# Mutating a minibinder against a bacterial Knr4/Smi1-like protein

The starting design was an 85-residue helical minibinder that rested its third and fourth helices against a bacterial Knr4/Smi1-like domain-containing protein.

Target sequence: MKLETVERKLHMTYPKAFREIYEAGAMRWVCSKPQAKSHLFPNKLLEPEYYPYWNLLEFSVVEWSNHYLMERVQEWRGQWKEGARILPFAWEDEGDAYFFDAALGEPESPVFMLSKDGEVGLWSHSFENFICAHLCEPVLSKRIPVNHWWVQNQLRWLTPEHQAALTSGDPNVLETLLSQTSCWENTDYVIYR

Starting binder: MSEEERKRITKYANELAEVVREYAKKAPPSDAPTIKNILDTLEAIKKEPDKKQRKILALRVIRNLKALFGNTSGFKRMIYREMMQ

Predicted structure:
């Protein structure tokens, strides 16, 4: 299933940064598990200590995933914020889900996370920040060198400021960059009774 | 830092430190530097009045927990919601 099919079915729009990476055919390079037919998984070529921690949600199940997240919060006796338009795009092992709010799509939705224990937080202020944090962390941890072809190829998705910070070679700059791009802020997206 | 913030941060830093110390009883010697870094960083978080610096320290804890255990799912609430805020 294609991105455009999901947008049409849900009457929701993906953020520009997400669409750009998708249209370039580059999603397989920025996440752990691209759509199911990719067997050339670039992170399989990395050192064993590097495991990307997010997996792209298959487009064929995004509509079901939206419904599931809406119901799961109700099972925890929560209520979703009125007007929120939940567009799931990713997951981590153990049940954490990443989503956009399509109502905030101009020009970019933040990345939100629904944790497996029912907490919703703002994870990154944009999809660009989300990608930046996932490149920054393994470089900071020295699991992959910044000049590695995989890192270098993904710099194109970052702002010039983030590119400069990521390639600076200074651990203090990298720690600051990580703290700016992966933020978790409390939200009012779910209210529990 | 308010007294309420100090109590909250201390509670969750101590809970996480206990998890790490229990693991340390059975950990291979090669994990000792990472375990020490986590425990020292948790002590620093309890004493750090600056919210921006606490966030940097908390992300350092998450990074080292990921190196130690391979994932951070069970720790995200304690660190992201309770110690960073």
């Amino acid at each position: 299933m294609k991105l455009e099919t999901v947008e049409r079915k849900l009457h929701m729009t993906y953020p520009k940064a997400f669409r750009e990476i998708y249209e370039a055919g580059a999603m397989r390079w920025v996440c752990s598990k691209p759509q199911a037919k990719s067997h050339l998984f670039p992170n399989k070529l990395l050192e064993p200590e590097y495991y990307p921690y997010w997996n792209l949600l298959e487009f064929s199940v995004v509509e079901w995933s939206n419904h599931y997240l809406m119901e799961r919060v109700q099972e925890w006796r929560g209520q979703w914020k009125e007007g929120a338009r939940i567009l799931p795009f990713a997951w981590e092992d153990e049940g954490d889900a990443y989503f956009f709010d399509a109502a905030l799509g101009e020009p970019e939705s933040p990345v939100f996370m629904l944790s497996k224990d029912g907490e919703v937080g703002l994870w990154s202020h944009s999809f660009e920040n989300f990608i930046c944090a996932h490149l920054c962390e393994p470089v900071l941890s020295k699991r992959i060198p910044v000049n590695h072809w995989w890192v270098q190829n993904q710099l194109r998705w970052l702002t010039p400021e983030h590119q400069a910070a990521l390639t600076s070679g200074d651990p203090n700059v990298l720690e600051t960059l990580l703290s700016q791009t992966s933020c978790w802020e409390n939200t009012d997206y779910v209210i529990y009774r | 830092m308010s007294e309420e913030e100090r109590k909250r941060i201390t509670k969750y830093a101590n809970e996480l430190a206990e998890v790490v110390r229990e693991y340390a009883k059975k950990a291979p010697p090669s994990d000792a530097p990472t375990i020490k870094n986590i425990l020292d960083t948790l002590e620093a978080i309890k004493k750090e009045p600056d919210k921006k610096q606490r966030k940097i320290l908390a992300l350092r804890v998450i990074r080292n927990l990921k190196a130690l255990f391979g994932n951070t799912s069970g720790f995200k609430r304690m660190i992201y919601r309770e110690m960073m805020q």

On binder helix 3, Arg60 and Arg63 formed salt bridges with target Glu175, while Leu59 lay against target Leu178 and Ser179. On helix 4, Lys76 and Arg81 paired with target carboxylates, and Tyr80 met the target's Trp123 and Trp184.

The structures were computed, not measured, so every effect on binding is a prediction. Each round mutated the best binder so far, the incumbent, and was compared with it.

## Round 1: p.Asn37Glu/p.Lys66Arg/p.Ser73Tyr

These three mutations gave far higher predicted affinity and became the incumbent. On helix 3, Lys66 had simply leaned on target Tyr53. Arg66 kept that contact and added salt bridges to target Glu92 and Asp93, plausibly because its broad guanidinium group can span neighboring carboxylates.

In the following loop, Tyr73 gave up serine's hydrogen bond to target Asp96 and only grazed Glu94, but binder Thr72 and Gly74 gained hydrogen bonds to that glutamate. Position 37, on helix 2, made no lasting contact either way. No single mutation could claim the gain.

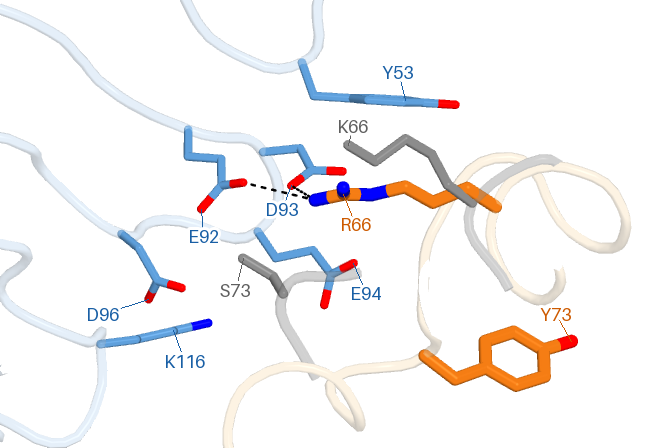
Close-up of p.Lys66Arg/p.Ser73Tyr near target Tyr53, Glu92, Asp93 and Glu94, with old side chains gray, new ones orange and target residues blue. Each close-up shows one of several predicted models, with close polar atoms joined by dashes; the text counts only contacts that most of the models share.

## Round 2: p.Tyr80Lys

Predicted affinity was far lower with p.Tyr80Lys, and no reliable pose emerged. The tyrosine on helix 4 had nestled against target Met113, Trp123 and Trp184. A charged, flexible lysine was probably a poor substitute for a flat ring on that nonpolar surface.

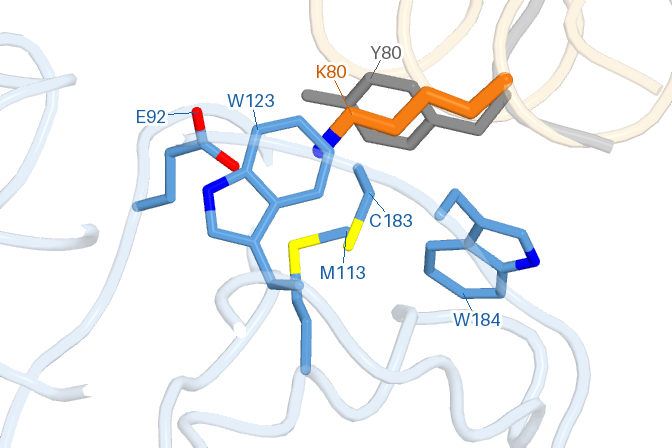
p.Tyr80Lys laid onto the earlier pose, beside target Met113, Trp123 and Trp184.

## Round 3: p.Arg66Ala

With p.Arg66Ala, predicted affinity fell sharply and the binder's placement became uncertain. A methyl group could neither pair with target Glu92 and Asp93 nor offer much surface to Tyr53, which likely explained the loss.

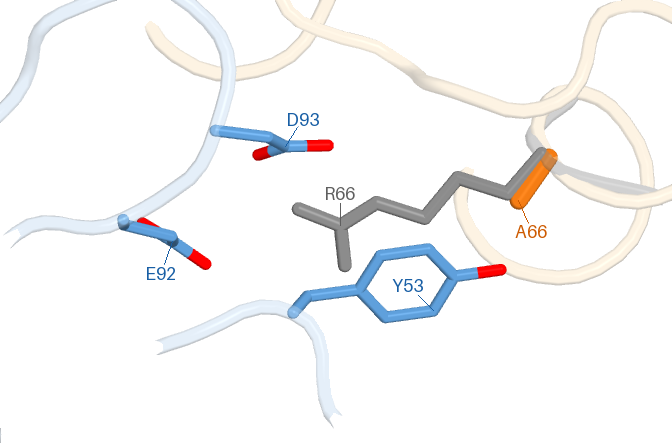
p.Arg66Ala laid onto the earlier pose, near target Tyr53, Glu92 and Asp93.

## Round 4: p.Lys55Glu/p.Arg66Phe/p.Gln85Glu

This combination left predicted affinity much lower, without a dependable pose. Binder Lys55, on helix 3, and the terminal Gln85 had hydrogen-bonded to the target backbone at Ser179 and Trp184, respectively. Glutamate cannot donate such bonds, and phenylalanine cannot reproduce Arg66's salt bridges. Any of these could have mattered.

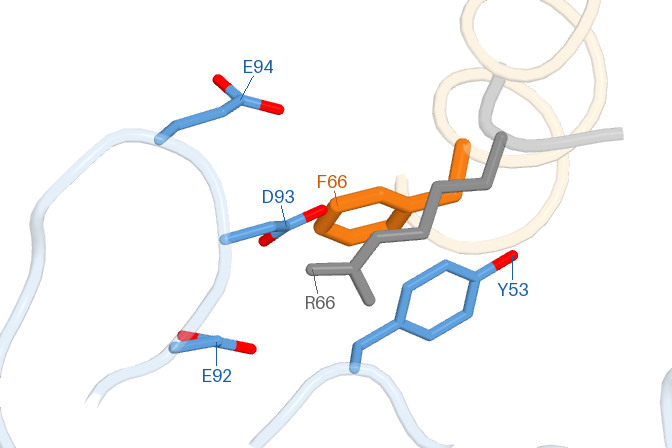
p.Arg66Phe laid onto the earlier pose, near target Tyr53, Glu92 and Asp93.

## Round 5: p.Lys76Arg

The mutation p.Lys76Arg brought far lower predicted affinity. Lysine had bridged target Glu92, Asp93 and Asp96, also bonding to the Asp93 backbone and touching Glu94. Arginine held Glu92 and Asp96 and gained a hydrogen bond to Tyr98, but lost Asp93 and Glu94. Binder Arg77 also came close to the like-charged target Lys116. Perhaps this acidic cluster suited the compact ammonium group better.

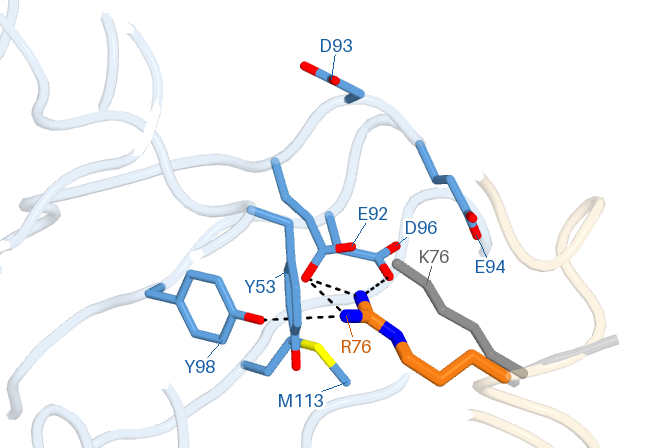
p.Lys76Arg among target Glu92, Asp93, Asp96 and Tyr98.

## Round 6: p.Ala44Glu/p.Arg77Met/p.Tyr80Lys

Predicted affinity was much lower for this trio, and the binder adopted a different pose. On helix 4, Arg77 had paired with target Asp96 and Asp117, whereas Met77 lay against Trp64 and Trp91. Lys80 made no lasting contact, nor did either residue at position 44 on helix 2. Losing Tyr80 had already been costly alone, making it a plausible cause.

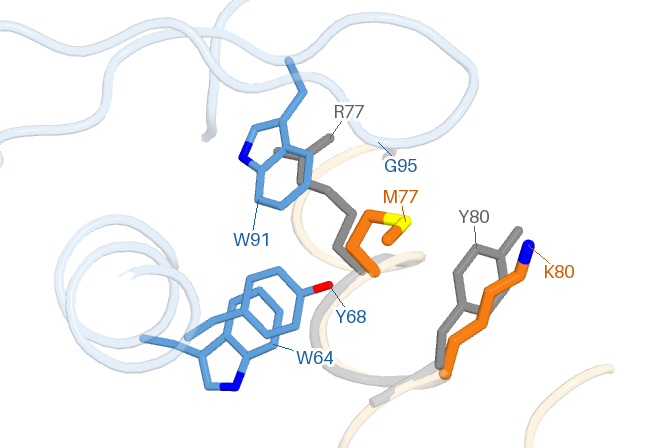
p.Arg77Met/p.Tyr80Lys, with the old binder laid onto the new pose, near target Trp64 and Trp91.

## Round 7: p.Arg60Glu/p.Arg66Asn/p.Arg81Tyr

Replacing these three arginines made predicted affinity far lower and left the pose unresolved. Binder Arg60 had paired with target Glu175, Arg66 with Glu92 and Asp93, and Arg81 with Glu119. None of the replacements was positive, and Glu60 may even have repelled its former partner.

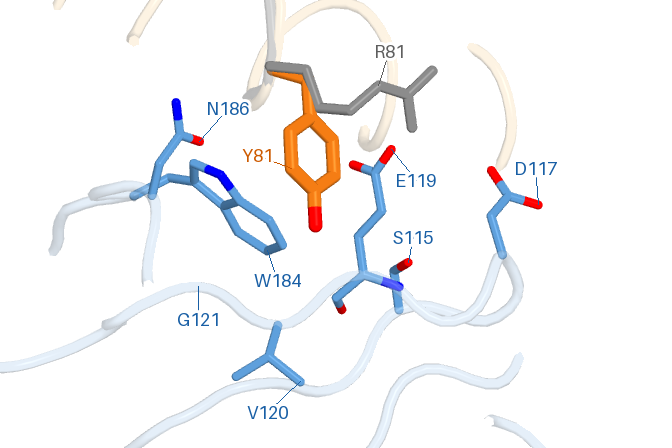
p.Arg81Tyr laid onto the earlier pose, near target Asp117, Glu119 and Trp184.

## Round 8: p.Arg81Phe

On its own, p.Arg81Phe caused a steep drop in predicted affinity, with no trustworthy pose. The arginine on helix 4 had both rested on target Glu119 and formed a salt bridge with it. Phenylalanine offered bulk without charge, suggesting that the ion pair mattered.

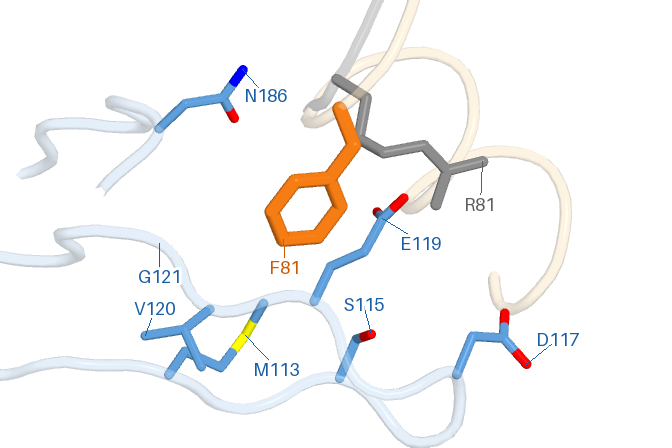
p.Arg81Phe near target Ser115, Asp117 and Glu119.

## Round 9: p.Lys55Arg/p.Arg77Met/p.Met84Gln

Far lower predicted affinity followed these mutations, and the model could not place the binder securely. Lys55 had fitted against target Ser179 and Cys183, Arg77 had engaged Asp96 and Asp117, and Met84, in the binder's tail, had brushed Cys183 and Trp184. The changes altered shape, charge and polarity together, so the cause stayed open.

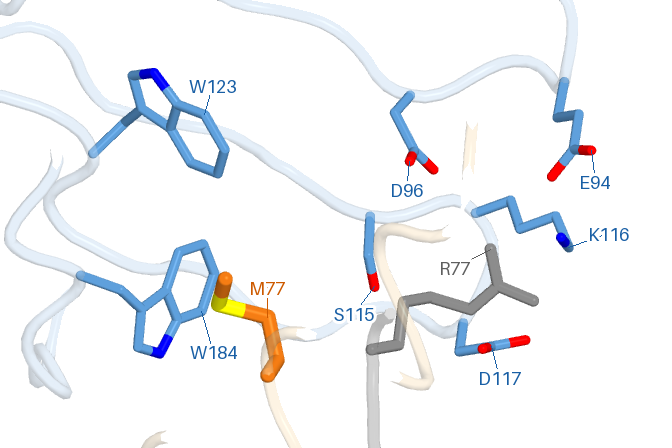
p.Arg77Met near target Asp96, Ser115 and Asp117.

## Round 10: p.Leu59Asp/p.Arg60Gln/p.Arg66Tyr

These helix 3 mutations yielded much lower predicted affinity and no convincing pose. Aspartate put a charge where leucine had covered target Leu178 and Ser179. Neutral glutamine and tyrosine could not retain the salt bridges to target Glu175, Glu92 and Asp93. Both packing and charge pairing probably suffered.

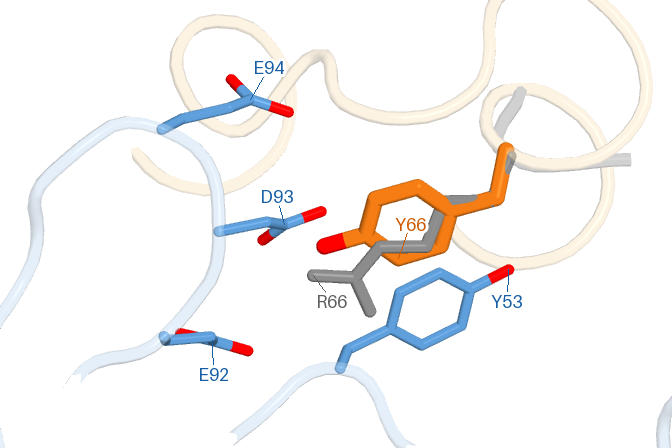
p.Arg66Tyr laid onto the earlier pose, near target Tyr53, Glu92 and Asp93.

## Round 11: p.Arg77Met

Predicted affinity was higher with p.Arg77Met alone, and this variant became the incumbent. Arginine had formed salt bridges with target Asp96 and Asp117 and a hydrogen bond to the Glu94 backbone. Methionine instead settled against target Met113, Ser115, Glu119 and Trp184. Meanwhile, binder Lys76 lost its contacts with Glu94 and the Asp93 backbone.

Extending the nonpolar patch beside binder Tyr80 apparently outweighed those losses. The accompanying mutations were therefore the likelier problem in rounds 6 and 9.

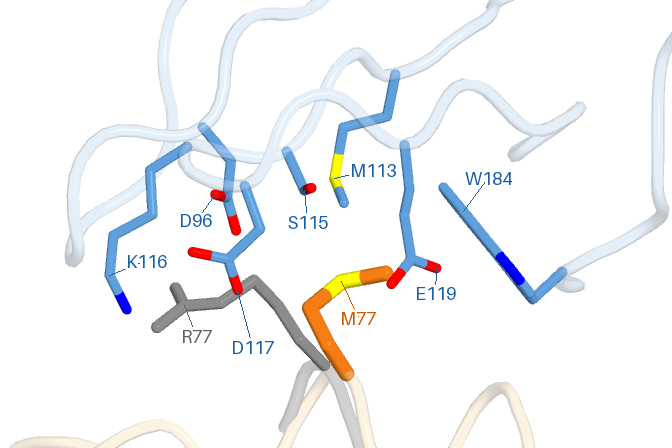
p.Arg77Met beside target Met113, Ser115, Glu119 and Trp184.

## Round 12: p.Thr10Asn/p.Tyr12Phe/p.Phe75Met

This set made predicted affinity far lower and the pose unreliable. Positions 10 and 12 on helix 1 and position 75 on helix 4 had no lasting target contacts, so the interface offered no explanation. The binder's own fold may have been disturbed.

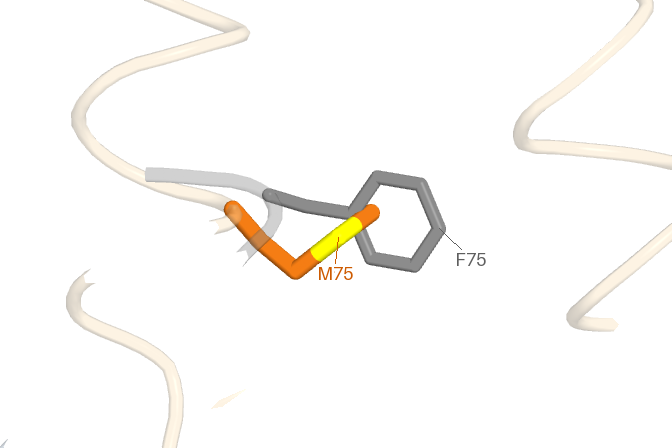
p.Phe75Met laid onto the earlier pose, with no target residue close enough to draw.

## Round 13: p.Lys76Arg

In the Met77 background, p.Lys76Arg again gave much lower predicted affinity. Arginine retained lysine's salt bridges to target Glu92 and Asp96, although binder Met84 lost touch with target Cys183. Those contacts hardly explained so large a drop, but matching the charge was evidently not enough.

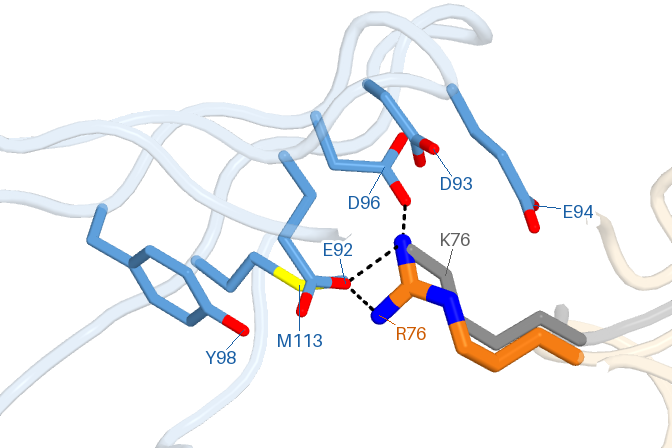
p.Lys76Arg near target Glu92, Asp96 and Tyr98.

## Round 14: p.Tyr80Lys

Predicted affinity plunged when p.Tyr80Lys was retried, and no clear pose remained. The incumbent's tyrosine had hydrogen-bonded to target Trp123 as well as lying against it, Met113 and Trp184. Neighboring Met77 apparently could not compensate for the missing ring.

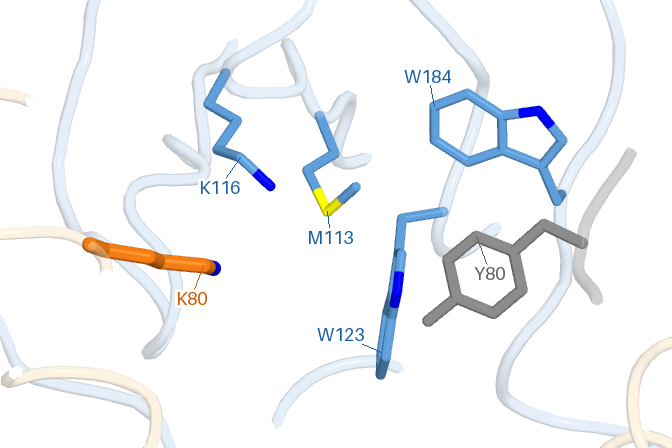
p.Tyr80Lys laid onto the earlier pose, near target Met113, Trp123 and Trp184.

## Round 15: p.Lys76Arg/p.Ile79Val/p.Tyr80Lys

Together, these helix 4 mutations produced far lower predicted affinity and an uncertain placement. The changes at 76 and 80, facing the target's acidic cluster and tryptophans, had each been costly alone. Ile79 had no lasting target contact, and shortening it brought no rescue.

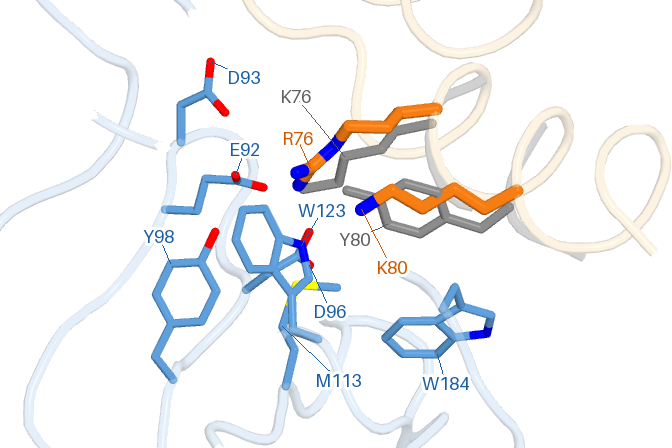
p.Lys76Arg/p.Tyr80Lys laid onto the earlier pose, near target Glu92, Asp96, Trp123 and Trp184.

## Round 16: p.Ile56Lys/p.Arg66Lys/p.Lys76Arg

Here predicted affinity was much lower, with no settled pose. Ile56 on helix 3 had rested against target Glu175, where lysine might have offered a charge partner. However, Lys66 had lacked arginine's salt bridges in the starting design, and Arg76 was already unfavorable, so Lys56 could not be judged separately.

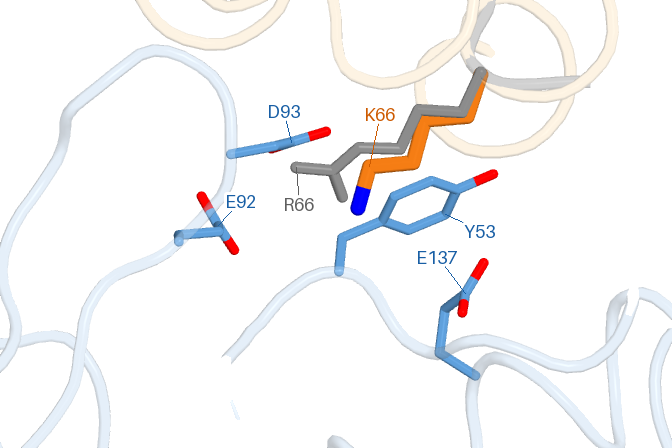
p.Arg66Lys laid onto the earlier pose, near target Tyr53, Glu92 and Asp93.

## Round 17: p.Leu59Phe/p.Tyr73Leu/p.Arg81Lys

These substitutions led to far lower predicted affinity and no credible pose. Phenylalanine may have crowded leucine's place against target Leu178 and Ser179, while lysine may have paired less well than arginine with Glu119. Binder Tyr73 had only skimmed Glu94. Their separate effects remained unknown.

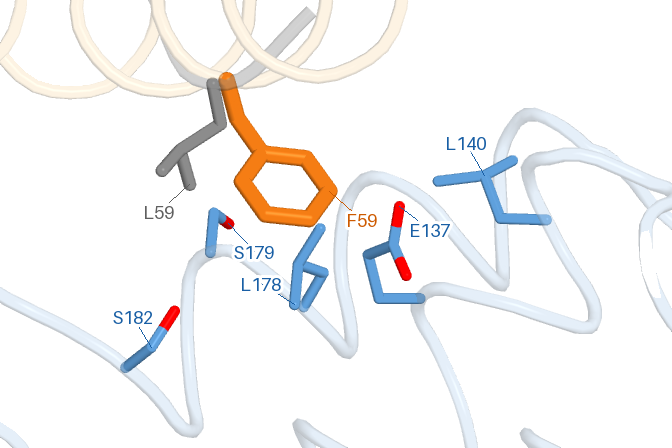
p.Leu59Phe laid onto the earlier pose, near target Leu140, Leu178 and Ser179.

## Round 18: p.Arg66Lys/p.Asn71Asp/p.Gly74Asp

Predicted affinity came out far lower with these mutations, and the pose was indeterminate. In the binder loop, Asn71 had lain against target Glu94, and Gly74 had grazed Glu94 and Lys116. Aspartates there plausibly repelled the glutamate, while restoring Lys66 risked the salt bridges to Glu92 and Asp93.

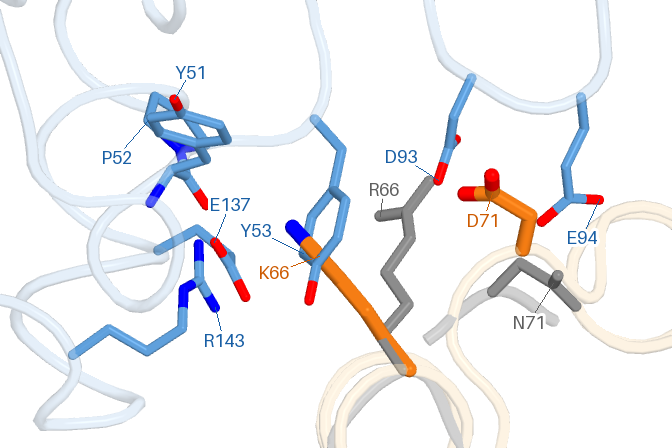
p.Arg66Lys/p.Asn71Asp laid onto the earlier pose, near target Tyr53, Asp93 and Glu94.

## The final design: p.Asn37Glu/p.Lys66Arg/p.Ser73Tyr/p.Arg77Met

The overall best was the round 11 design, with a confidently modeled interface and far higher predicted affinity than the start.

Final binder: MSEEERKRITKYANELAEVVREYAKKAPPSDAPTIKEILDTLEAIKKEPDKKQRKILALRVIRNLRALFGNTYGFKMMIYREMMQ

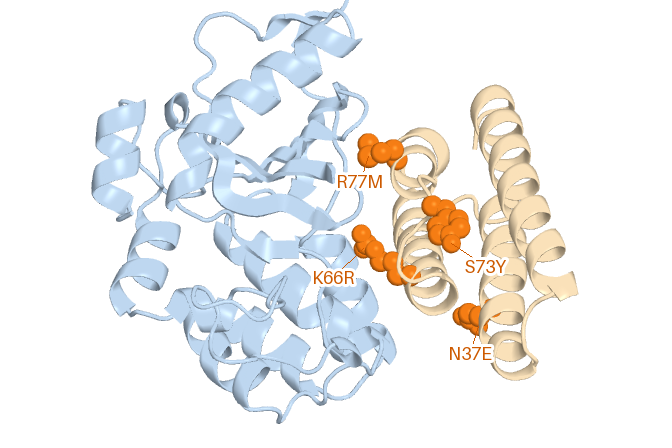
The whole final complex, with the target pale blue, the binder pale orange and side chains that differ from the start as orange spheres.

The predictions favored positive binder residues facing the target's carboxylates: arginine at 66 for Glu92 and Asp93, lysine at 76 for Glu92 and Asp96, and arginine at 81 for Glu119. Around target Met113, Trp123 and Trp184, they favored nonpolar packing from methionine at 77 and aromatic tyrosine at 80.

Binder Lys55, Ile56, Leu59, Arg60 and Arg63 held the helical region around target Glu175 to Ser179, and Thr72 hydrogen-bonded to Glu94, though none was tested alone.

The clearest things to avoid were lysine at 80, arginine at 76, and stripping the arginines from 66 or 81. Combined mutations also cautioned against adding negative charge near the target's acidic patches, or assuming that residues outside the interface could be changed freely.